Side-chain changes in a minibinder against a Bro-N domain-containing protein

The starting design was a 71-residue minibinder whose two helices, joined by a short loop, lay across a mostly helical surface of a Bro-N domain-containing protein from Myxococcota. All structures and outcomes described here were computed, and none was measured.

Target sequence: MFEHDPHDHPSDEAWNEATRPPTGVSFIGSFEGRALITCDFDGKPCWLAGEVAAILGIGGASELARRLAIDWAAEARQGVHWVRIGQLELSELRLDLSDRGVVMPSSLAEASSTLLLLEPGIALVAARCSAEQRQASVSRRLLAHLRDRVIPDVAAIRRPSGSPLQREAAAIVRERIELERRRWEYDALAGLCDALADQHEIDPEVIWAYRVVAAEIALCGELWQLKPMIEPGWLSPTQIARRHLGVTAQRVGQVISSTGLRDSKVHSKAVLNKAVGRDRAVVSHLYSPAAVGLIERELRSRGYRRVE

Starting binder sequence: GLTREEVRERLRYLQPIMRAIQKFIDFIEENSDDDDEQAKKILAELRARYKKLNEIDKKLEAEYYELAAEE

This is the structural model for those sequences.
């Protein structure tokens, strides 16, 4: 069989496509003689608040942001109607515009943050401006333009193109580059955790717990709730307590303290855990099967019975 | 000097790293109390590293736009 297909060495264009940032320009259209940039944020069409404000005659991006966040807060939700983007997302947009040869609007060139309006958000803004009467005609025309021209064009751009073989080859290249990018992200975060471990001012157990979080963030694993499934039989004090009648996690913790097992590098490991109903992570420990056996023997010697 | 494409490629490698660090910062801020001294130390180091990378990013962006204007 011939060696792998000729796409082992991606071109600069293939590399750039596969590493496209999550925020970018979908296309540059127009509305009544003005450029209207349609952006993409996590796969959703969106528009710059400053451009929408100018079209609708609202005093600018800052005034529209204030209305969305304050005056219309009961109706406008972050993540649904609008998202705030910062320096990095703006940099991605500016680079994408520059790659396309577009003259950068001065308001975008110097902004440190701005809002993107998602489709429900631009509908809300237009509806509120229609209620203010002065802007009713422009608002209706803008919504019709978006519905009739812009959104269909976004959908057309997203349809697969090229032959089935060309699409399969491109998907393989994208997968390889995505894996390489995730490895760079992990290496960067792991390196920071190593640097923190060297500082001696931070509890090594906390550093190890954050290393697991770093892996979840960078490598797309669902590791936020560390499960004993990675190493079967590793249990938390809560899990051990559930296996016994009338035993709390606090009681198991007292037994663990009496055995010194928390300090064992072989039998105990620190993890970050998020308690139900709380907005913060806490460091907790999982115990090896051998340690669980020792803890359970001590519980039995104190008169506690296992529920199974 | 670097070509415009070489500068753009360096930005494509740098920005995912900065995004990963920002996600880590955001996670810690959302999931720690104001009095968590360990979290404060970690955040300080992450923010210092992000600032360093951001300075490099700004220099590369400036160089990119200069080169793009010459073309």
């Amino acid at each position: 069989m011939f060696e792998h297909d000729p796409h082992d060495h991606p071109s600069d264009e293939a590399w750039n496509e596969a590493t496209r940032p999550p925020t970018g320009v979908s296309f540059i259209g127009s509305f009544e003689g003005r450029a209207l940039i349609t952006c993409d944020f996590d796969g959703k069409p969106c528009w710059l608040a400053g451009e929408v404000a100018a079209i609708l005659g609202i005093g600018g991006a800052s005034e529209l942001a204030r209305r969305l966040a304050i005056d219309w807060a009961a109706e406008a939700r972050q993540g649904v109607h609008w998202v705030r983007i910062g320096q990095l997302e703006l940099s991605e947009l500016r680079l994408d515009l520059s790659d396309r040869g577009v003259v950068m609007p001065s308001s975008l060139a110097e902004a440190s943050s701005t809002l993107l309006l998602l489709e429900p958000g631009i509908a809300l803004v237009a509806a509120r401006c229609s209620a203010e009467q002065r802007q009713a005609s422009v608002s209706r025309r803008l919504l019709a333009h978006l519905r009739d021209r812009v959104i269909p064009d976004v959908a057309a751009i997203r349809r697969p193109s090229g032959s089935p073989l060309q699409r399969e080859a491109a998907a393989i290249v994208r997968e390889r580059i995505e894996l390489e990018r995730r490895r760079w992200e992990y290496d960067a975060l792991a390196g920071l955790c190593d640097a923190l471990a060297d500082q001696h001012e931070i509890d090594p157990e906390v550093i190890w717990a954050y290393r697991v979080v770093a892996a979840e963030i960078a490598l797309c694993g669902e590791l936020w709730q560390l499960k004993p499934m990675i190493e079967p039989g590793w249990l938390s004090p809560t899990q051990i307590a559930r296996r016994h009648l009338g035993v709390t996690a606090q009681r198991v913790g007292q037994v663990i303290s009496s055995t010194g097992l928390r300090d064992s590098k072989v039998h105990s490991k620190a993890v970050l855990n998020k308690a139900v109903g709380r907005d913060r992570a806490v460091v907790s420990h999982l115990y090896s099967p051998a340690a669980v056996g020792l803890i359970e023997r001590e519980l039995r010697s104190r008169g506690y019975r296992r529920v199974e | 000097g670097l070509t415009r494409e070489e500068v753009r490629e360096r930005l494509r490698y740098l920005q995912p790293i900065m995004r990963a660090i920002q996600k880590f910062i955001d996670f810690i801020e959302e999931n720690s109390d104001d009095d968590d001294e360990q979290a404060k130390k970690i955040l300080a180091e992450l923010r210092a590293r992000y600032k360093k990378l951001n300075e490099i990013d700004k220099k590369l962006e400036a160089e990119y736009y200069e080169l793009a204007a010459e073309e």

The binder spanned two patches of the target. In one, target L88 and L95 lay among the polar S91, E92, R94, S98 and D99, facing binder residues such as R8, Q15, R19, E61 and Y65. The other, more hydrophobic, included target L189, L192, L196, Y210, V213 and I217, and received binder I21, F24, I28, I42 and L46. Each step mutated the working design, the best found up to that point, and was judged against it.

The first step made R19->L + E45->D + A68->G, and all told the variant was predicted to bind more weakly. Binder R19 had rested on target L88 and formed a salt bridge with E92, while binder E45 had reached target L196 and Q199. Binder A68 had only grazed target S98. The variant could not be placed reliably, leaving the lost charge, the shorter acid and the helix-loosening glycine as possible causes.

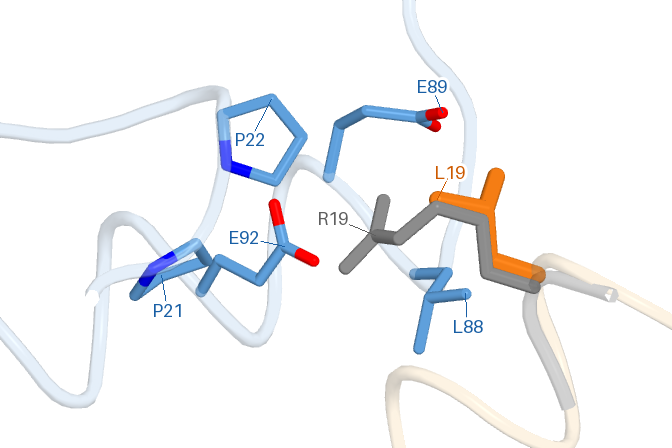
R19->L overlaid on the earlier pose near target L88, E89 and E92, with the old side chain gray, the new one orange and target residues blue. Throughout, dashed lines are the polar contacts of just the one model drawn; the description keeps to bonds found in a majority of the models.

The K23->I + Y65->Q variant was expected to leave the binder less able to bind. Binder K23 had lain against target I217, and binder Y65 against target L95 and S98. Isoleucine has less reach than lysine and glutamine lacks a broad ring, but without a dependable model of the complex neither change could be singled out.

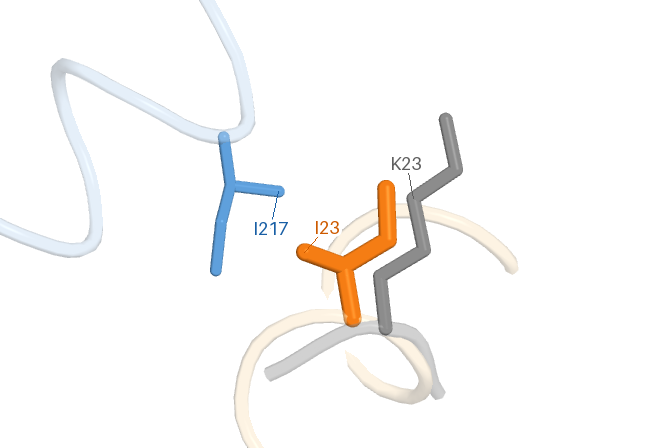
K23->I beside target I217, superimposed on the earlier pose.

Introducing Y13->L + Y65->E decreased the predicted affinity. Binder Y13 had touched target W15 and W184, and the second mutation put a charge where binder Y65 had covered target L95. Glutamate is plausibly a poor partner for that leucine, although the new contacts were too uncertain to read.

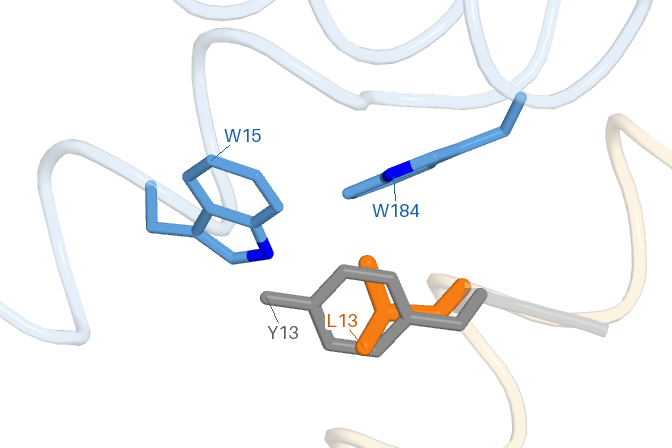
Y13->L with target W15 and W184, laid onto the earlier pose.

With K23->R + E61->L, the binder was modelled as binding more weakly overall. Arginine kept the charge of binder K23 but brought a bulkier end to the position facing target I217. Leucine could not supply the hydrogen bond from binder E61 to target S91. Either might have mattered, and no trustworthy arrangement emerged to distinguish them.

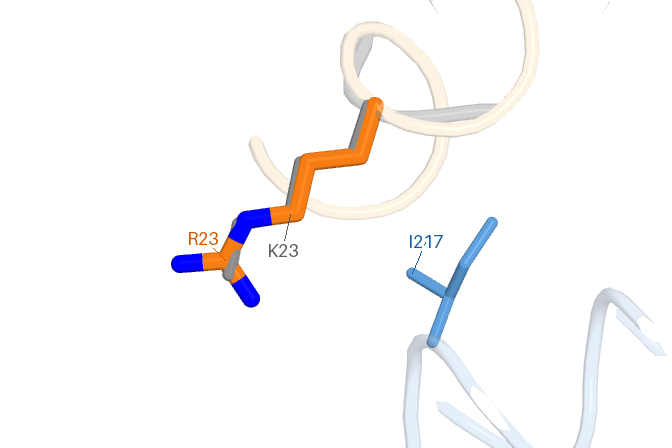
K23->R next to target I217, shown on the earlier pose.

The single mutation Q15->H was predicted to leave the binder better able to bind. Glutamine had touched target L88 and hydrogen-bonded to S91. Histidine retained both interactions and also packed against target S91 and E92, suggesting that its flat, polar ring filled this partly polar site more fully. This variant became the working design.

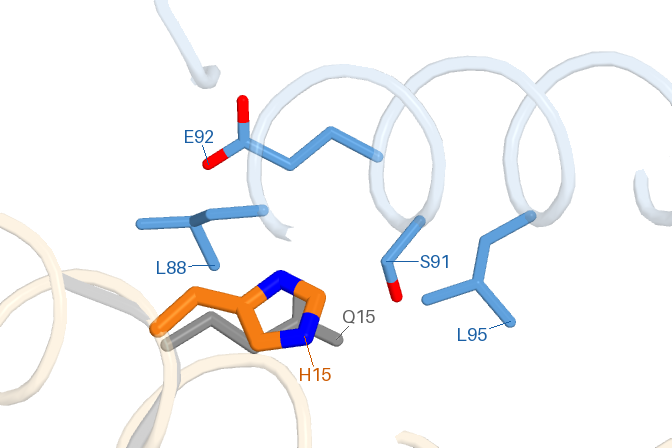
Q15->H among target L88, S91, E92 and L95.

Introducing F27->D left the computed affinity about unchanged. The phenylalanine had leaned on target V213, whereas the aspartate met target loop residues R280 and A281, hydrogen-bonding to the backbone of the latter. The binder shifted, and its Y13, A20 and I21 lost their contacts with target W184, L189 and L192, respectively. Gains at the loop may have offset those losses, and the mutation was not kept.

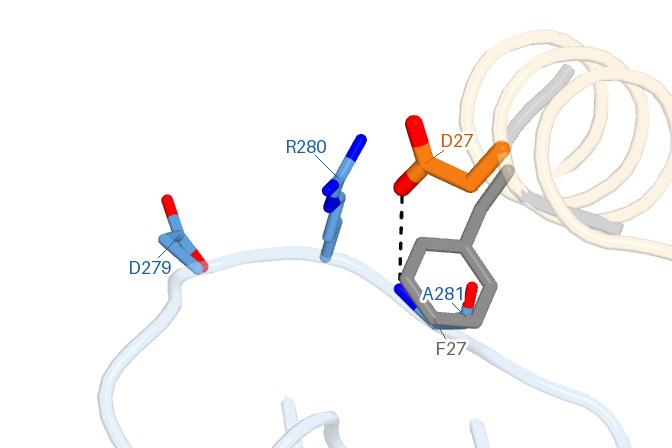
F27->D near target D279, R280 and A281, with the old binder laid onto the new pose.

Taken together, R8->Y + R19->G gave much weaker predicted binding. Both binder arginines had combined a leucine contact with a salt bridge: R8 with target L95 and D99, and R19 with target L88 and E92. Arginine suits such sites because its hydrocarbon stem can cover a leucine while its tip reaches an acid. No reliable pose was found, but the loss of both charges, together with a glycine inside a helix, offered a likely explanation.

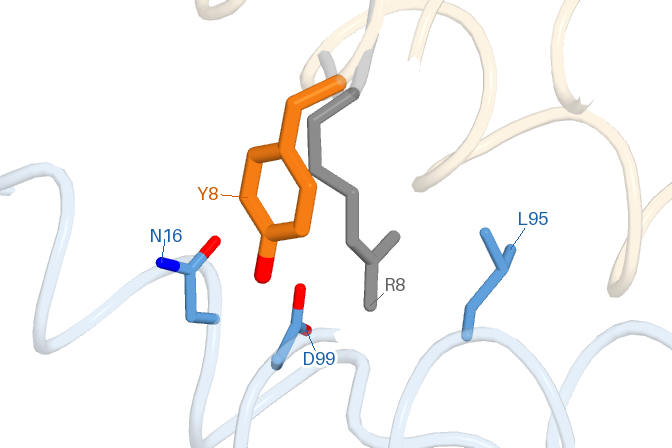
R8->Y on the earlier pose, with target N16, L95 and D99.

The E30->D + N54->L variant was expected to be far better able to bind. Binder position 30 made no lasting target contact with either acid. Binder N54 had only brushed target Q87, whereas leucine settled against it. Closer packing and leucine's greater preference for helices could both have helped, although so modest a contact change did not fully explain the large gain, and neither mutation was tested alone. Both entered the working design.

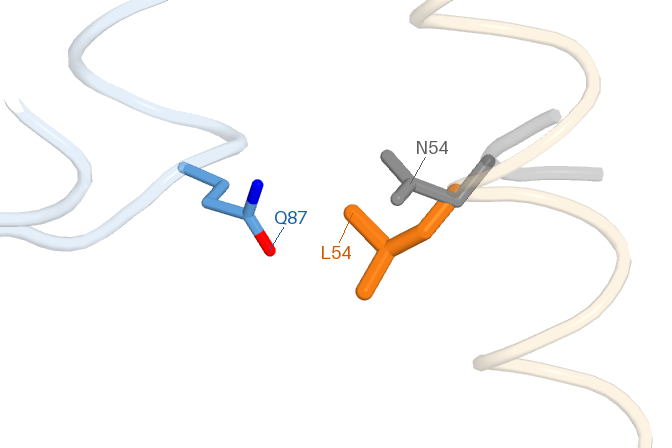
N54->L beside target Q87.

Introducing R49->H made essentially no difference to the predicted affinity. Both side chains lay against target L192, which suggested that this contact did not depend on arginine's length or charge. The working design retained R49.

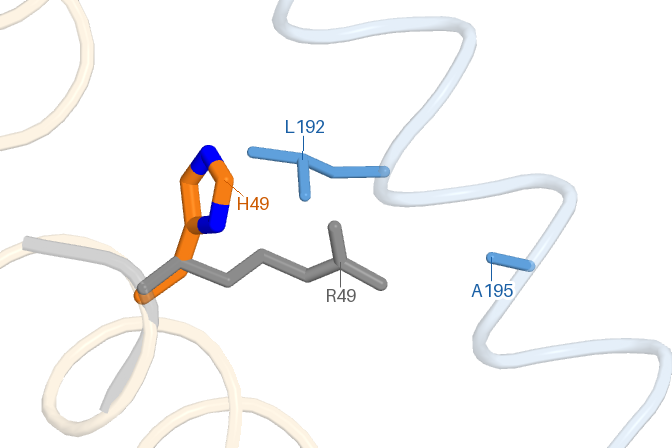
R49->H with target L192 and A195.

The next step combined H15->R + Q22->E + D57->Y, and the variant was computed to bind far more weakly. Binder R15 formed a salt bridge with target E92 but gave up histidine's contacts with S91. Binder position 22 remained peripheral, and binder Y57 kept the aspartate's hydrogen bond to target S91 while adding contact with L88. Elsewhere, binder R4 and R8 gained salt bridges, but binder R19 lost its own to target E92. The new arginine may have displaced R19 from that acid, and the added charge pairs apparently did not compensate.

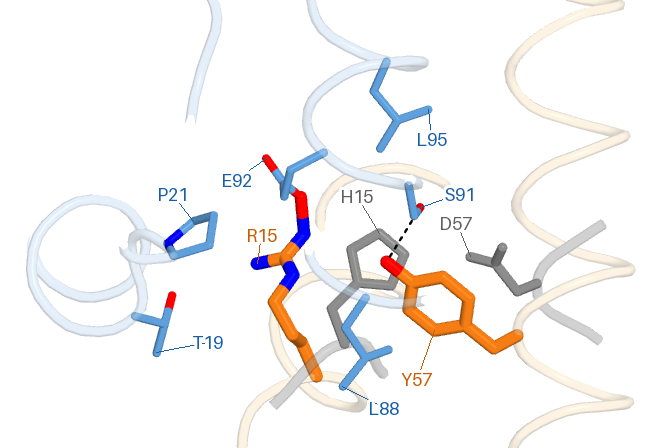
H15->R and D57->Y near target L88, S91, E92 and L95.

The N31->F + E61->Y variant was predicted to leave the binder much less able to bind. Binder F31 touched target R280 and A281 but lacked asparagine's hydrogen bond to the A281 backbone. Binder E61 had hydrogen-bonded to target S91 and formed a salt bridge with R94, whereas tyrosine lay against R94 and bonded to S98. Binder Y65 also lost contact with target L95. The rings seemed to be poor substitutes for well-placed polar groups.

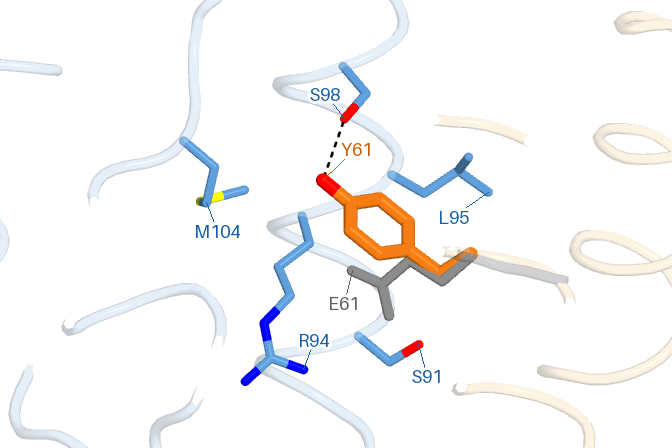
E61->Y among target S91, R94, L95, S98 and M104.

Introducing R19->V + F27->M + I28->F sharply decreased the modelled affinity. Valine could not preserve the salt bridge from binder R19 to target E92, and the other mutations reshaped side chains that had met target V213 and Y210. Lost charge pairing or crowding near target Y210 might have contributed, but the variant's position remained unresolved.

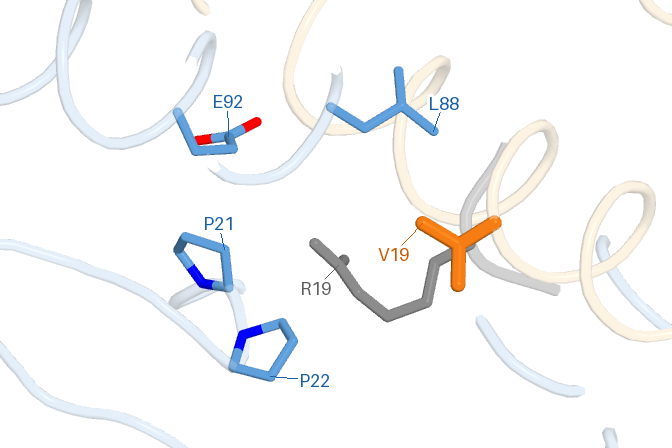
R19->V with target P21, P22, L88 and E92.

All told, the L46->F + D57->S + Y65->W variant was predicted to bind more strongly. Binder F46 kept leucine's contact with target L192 and extended to L189. Binder W65 lay against target R94, S98 and M104, where tyrosine had met L95 and S98. Binder S57 lost aspartate's hydrogen bond to target S91, and among other adjustments, binder R12 gained a salt bridge to target D99 and binder K58 a hydrogen bond to target Q87. The larger aromatic surfaces plausibly improved packing, though their separate contributions were unknown. All three mutations were carried forward.

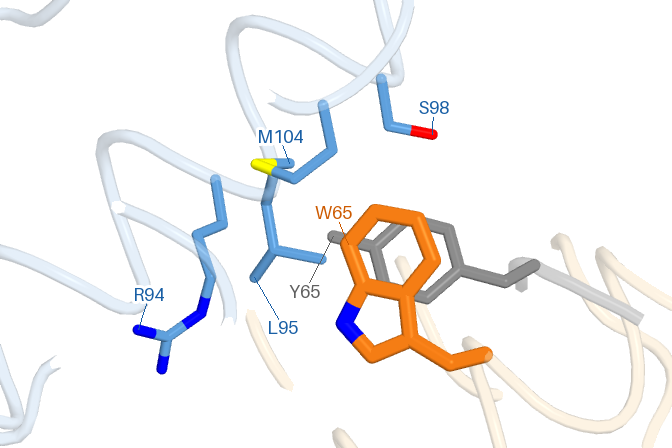
Y65->W beside target R94, L95, S98 and M104.

The Y13->E + K23->R + I42->V variant was expected to be less able to bind. The binder adopted a different pose, in which its position 13 no longer held target W184 and its R23 only skimmed target R20, having left I217. Binder I42 had fitted against target L196, I202 and Y210, but valine made no persistent contact. Shortening this side chain may have loosened the hydrophobic patch, although the change of pose obscured the cause.

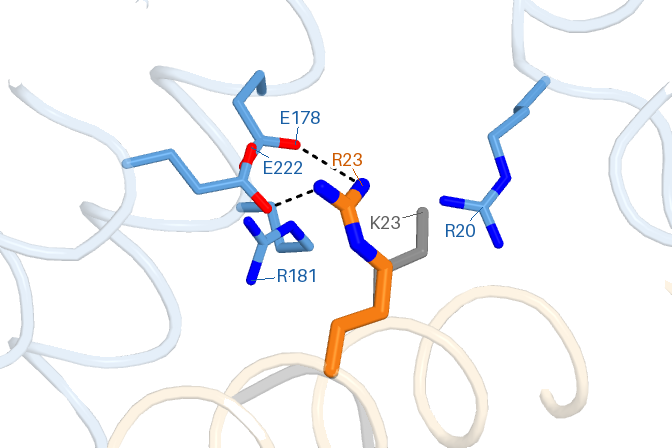
K23->R near target R20, E178, R181 and E222, with the old binder superimposed on the new pose.

Introducing K23->Q + I28->T + E61->S greatly decreased the predicted affinity. These mutations altered the binder's contact with target I217, placed a smaller, more polar residue opposite target Y210, and removed the acid paired with target R94. Both patches may therefore have suffered, but no credible bound arrangement was available to confirm this.

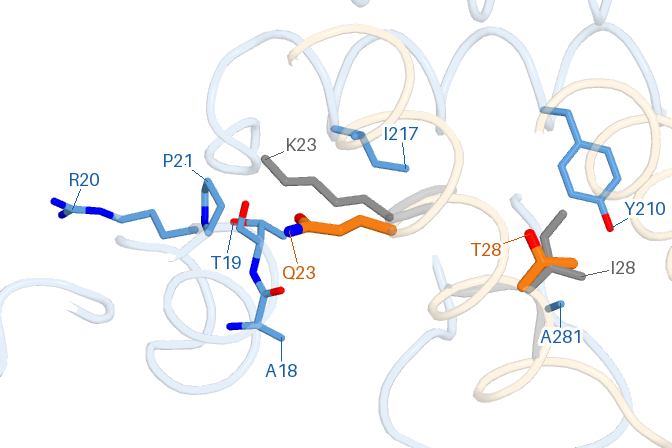
K23->Q and I28->T laid onto the earlier pose, with target residues including R20, Y210, I217 and A281.

The Y13->E + D33->P + D34->P variant was computed to bind about as well as the working design. Binder E13 still lay against target W184, so a ring appeared dispensable there. In the binder loop, P33 lost aspartate's contacts with target R278 and D279 but also removed a negative charge close to D279, effects that may have cancelled. Binder position 34 had no steady target contact before or after. The mutations were not adopted.

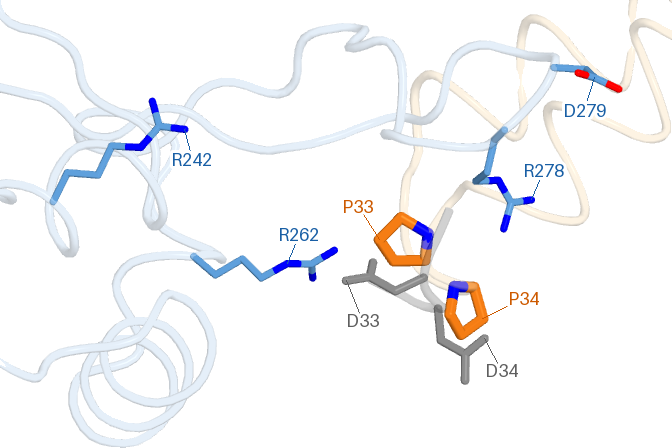
D33->P and D34->P with target R242, R262, R278 and D279.

The best design overall carried Q15->H + E30->D + L46->F + N54->L + D57->S + Y65->W. It was predicted to bind far better than the starting design, and its interface was modelled with confidence.

Final binder sequence: GLTREEVRERLRYLHPIMRAIQKFIDFIEDNSDDDDEQAKKILAEFRARYKKLLEISKKLEAEYWELAAEE

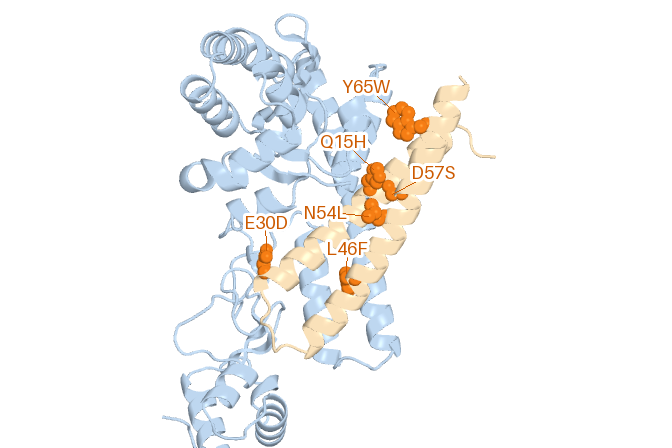
The whole final complex, with the target pale blue, the binder pale orange and side chains that differ from the start as orange spheres.

On the target's hydrophobic patch, the predictions favored substantial nonpolar side chains. Binder F24, which was never varied, lay against target L189, Y210, V213 and I217, supported by binder I21, I28, I42 and F46. On the mixed patch, they favored packing combined with matched polarity: binder R8 and R12 toward target D99, binder R19 toward target E89 and E92, and binder E61 toward target S91 and R94. Histidine at binder position 15, against target L88 and E92, was the only improvement isolated by a single mutation. Leucine at 54 and tryptophan at 65, like phenylalanine at 46, were favored as parts of combinations.

The predictions argued against removing the charge of binder R19 or E61, replacing K23 or I28, shortening I42, or exchanging the ring at 65 for glutamine or glutamate, although each of these changes was tested only alongside others. Binder positions 13, 27, 33, 34 and 49 each tolerated a substitution with little predicted effect. Overall, the favored binder kept its charge pairs with target E92, R94 and D99 and added close packing around them.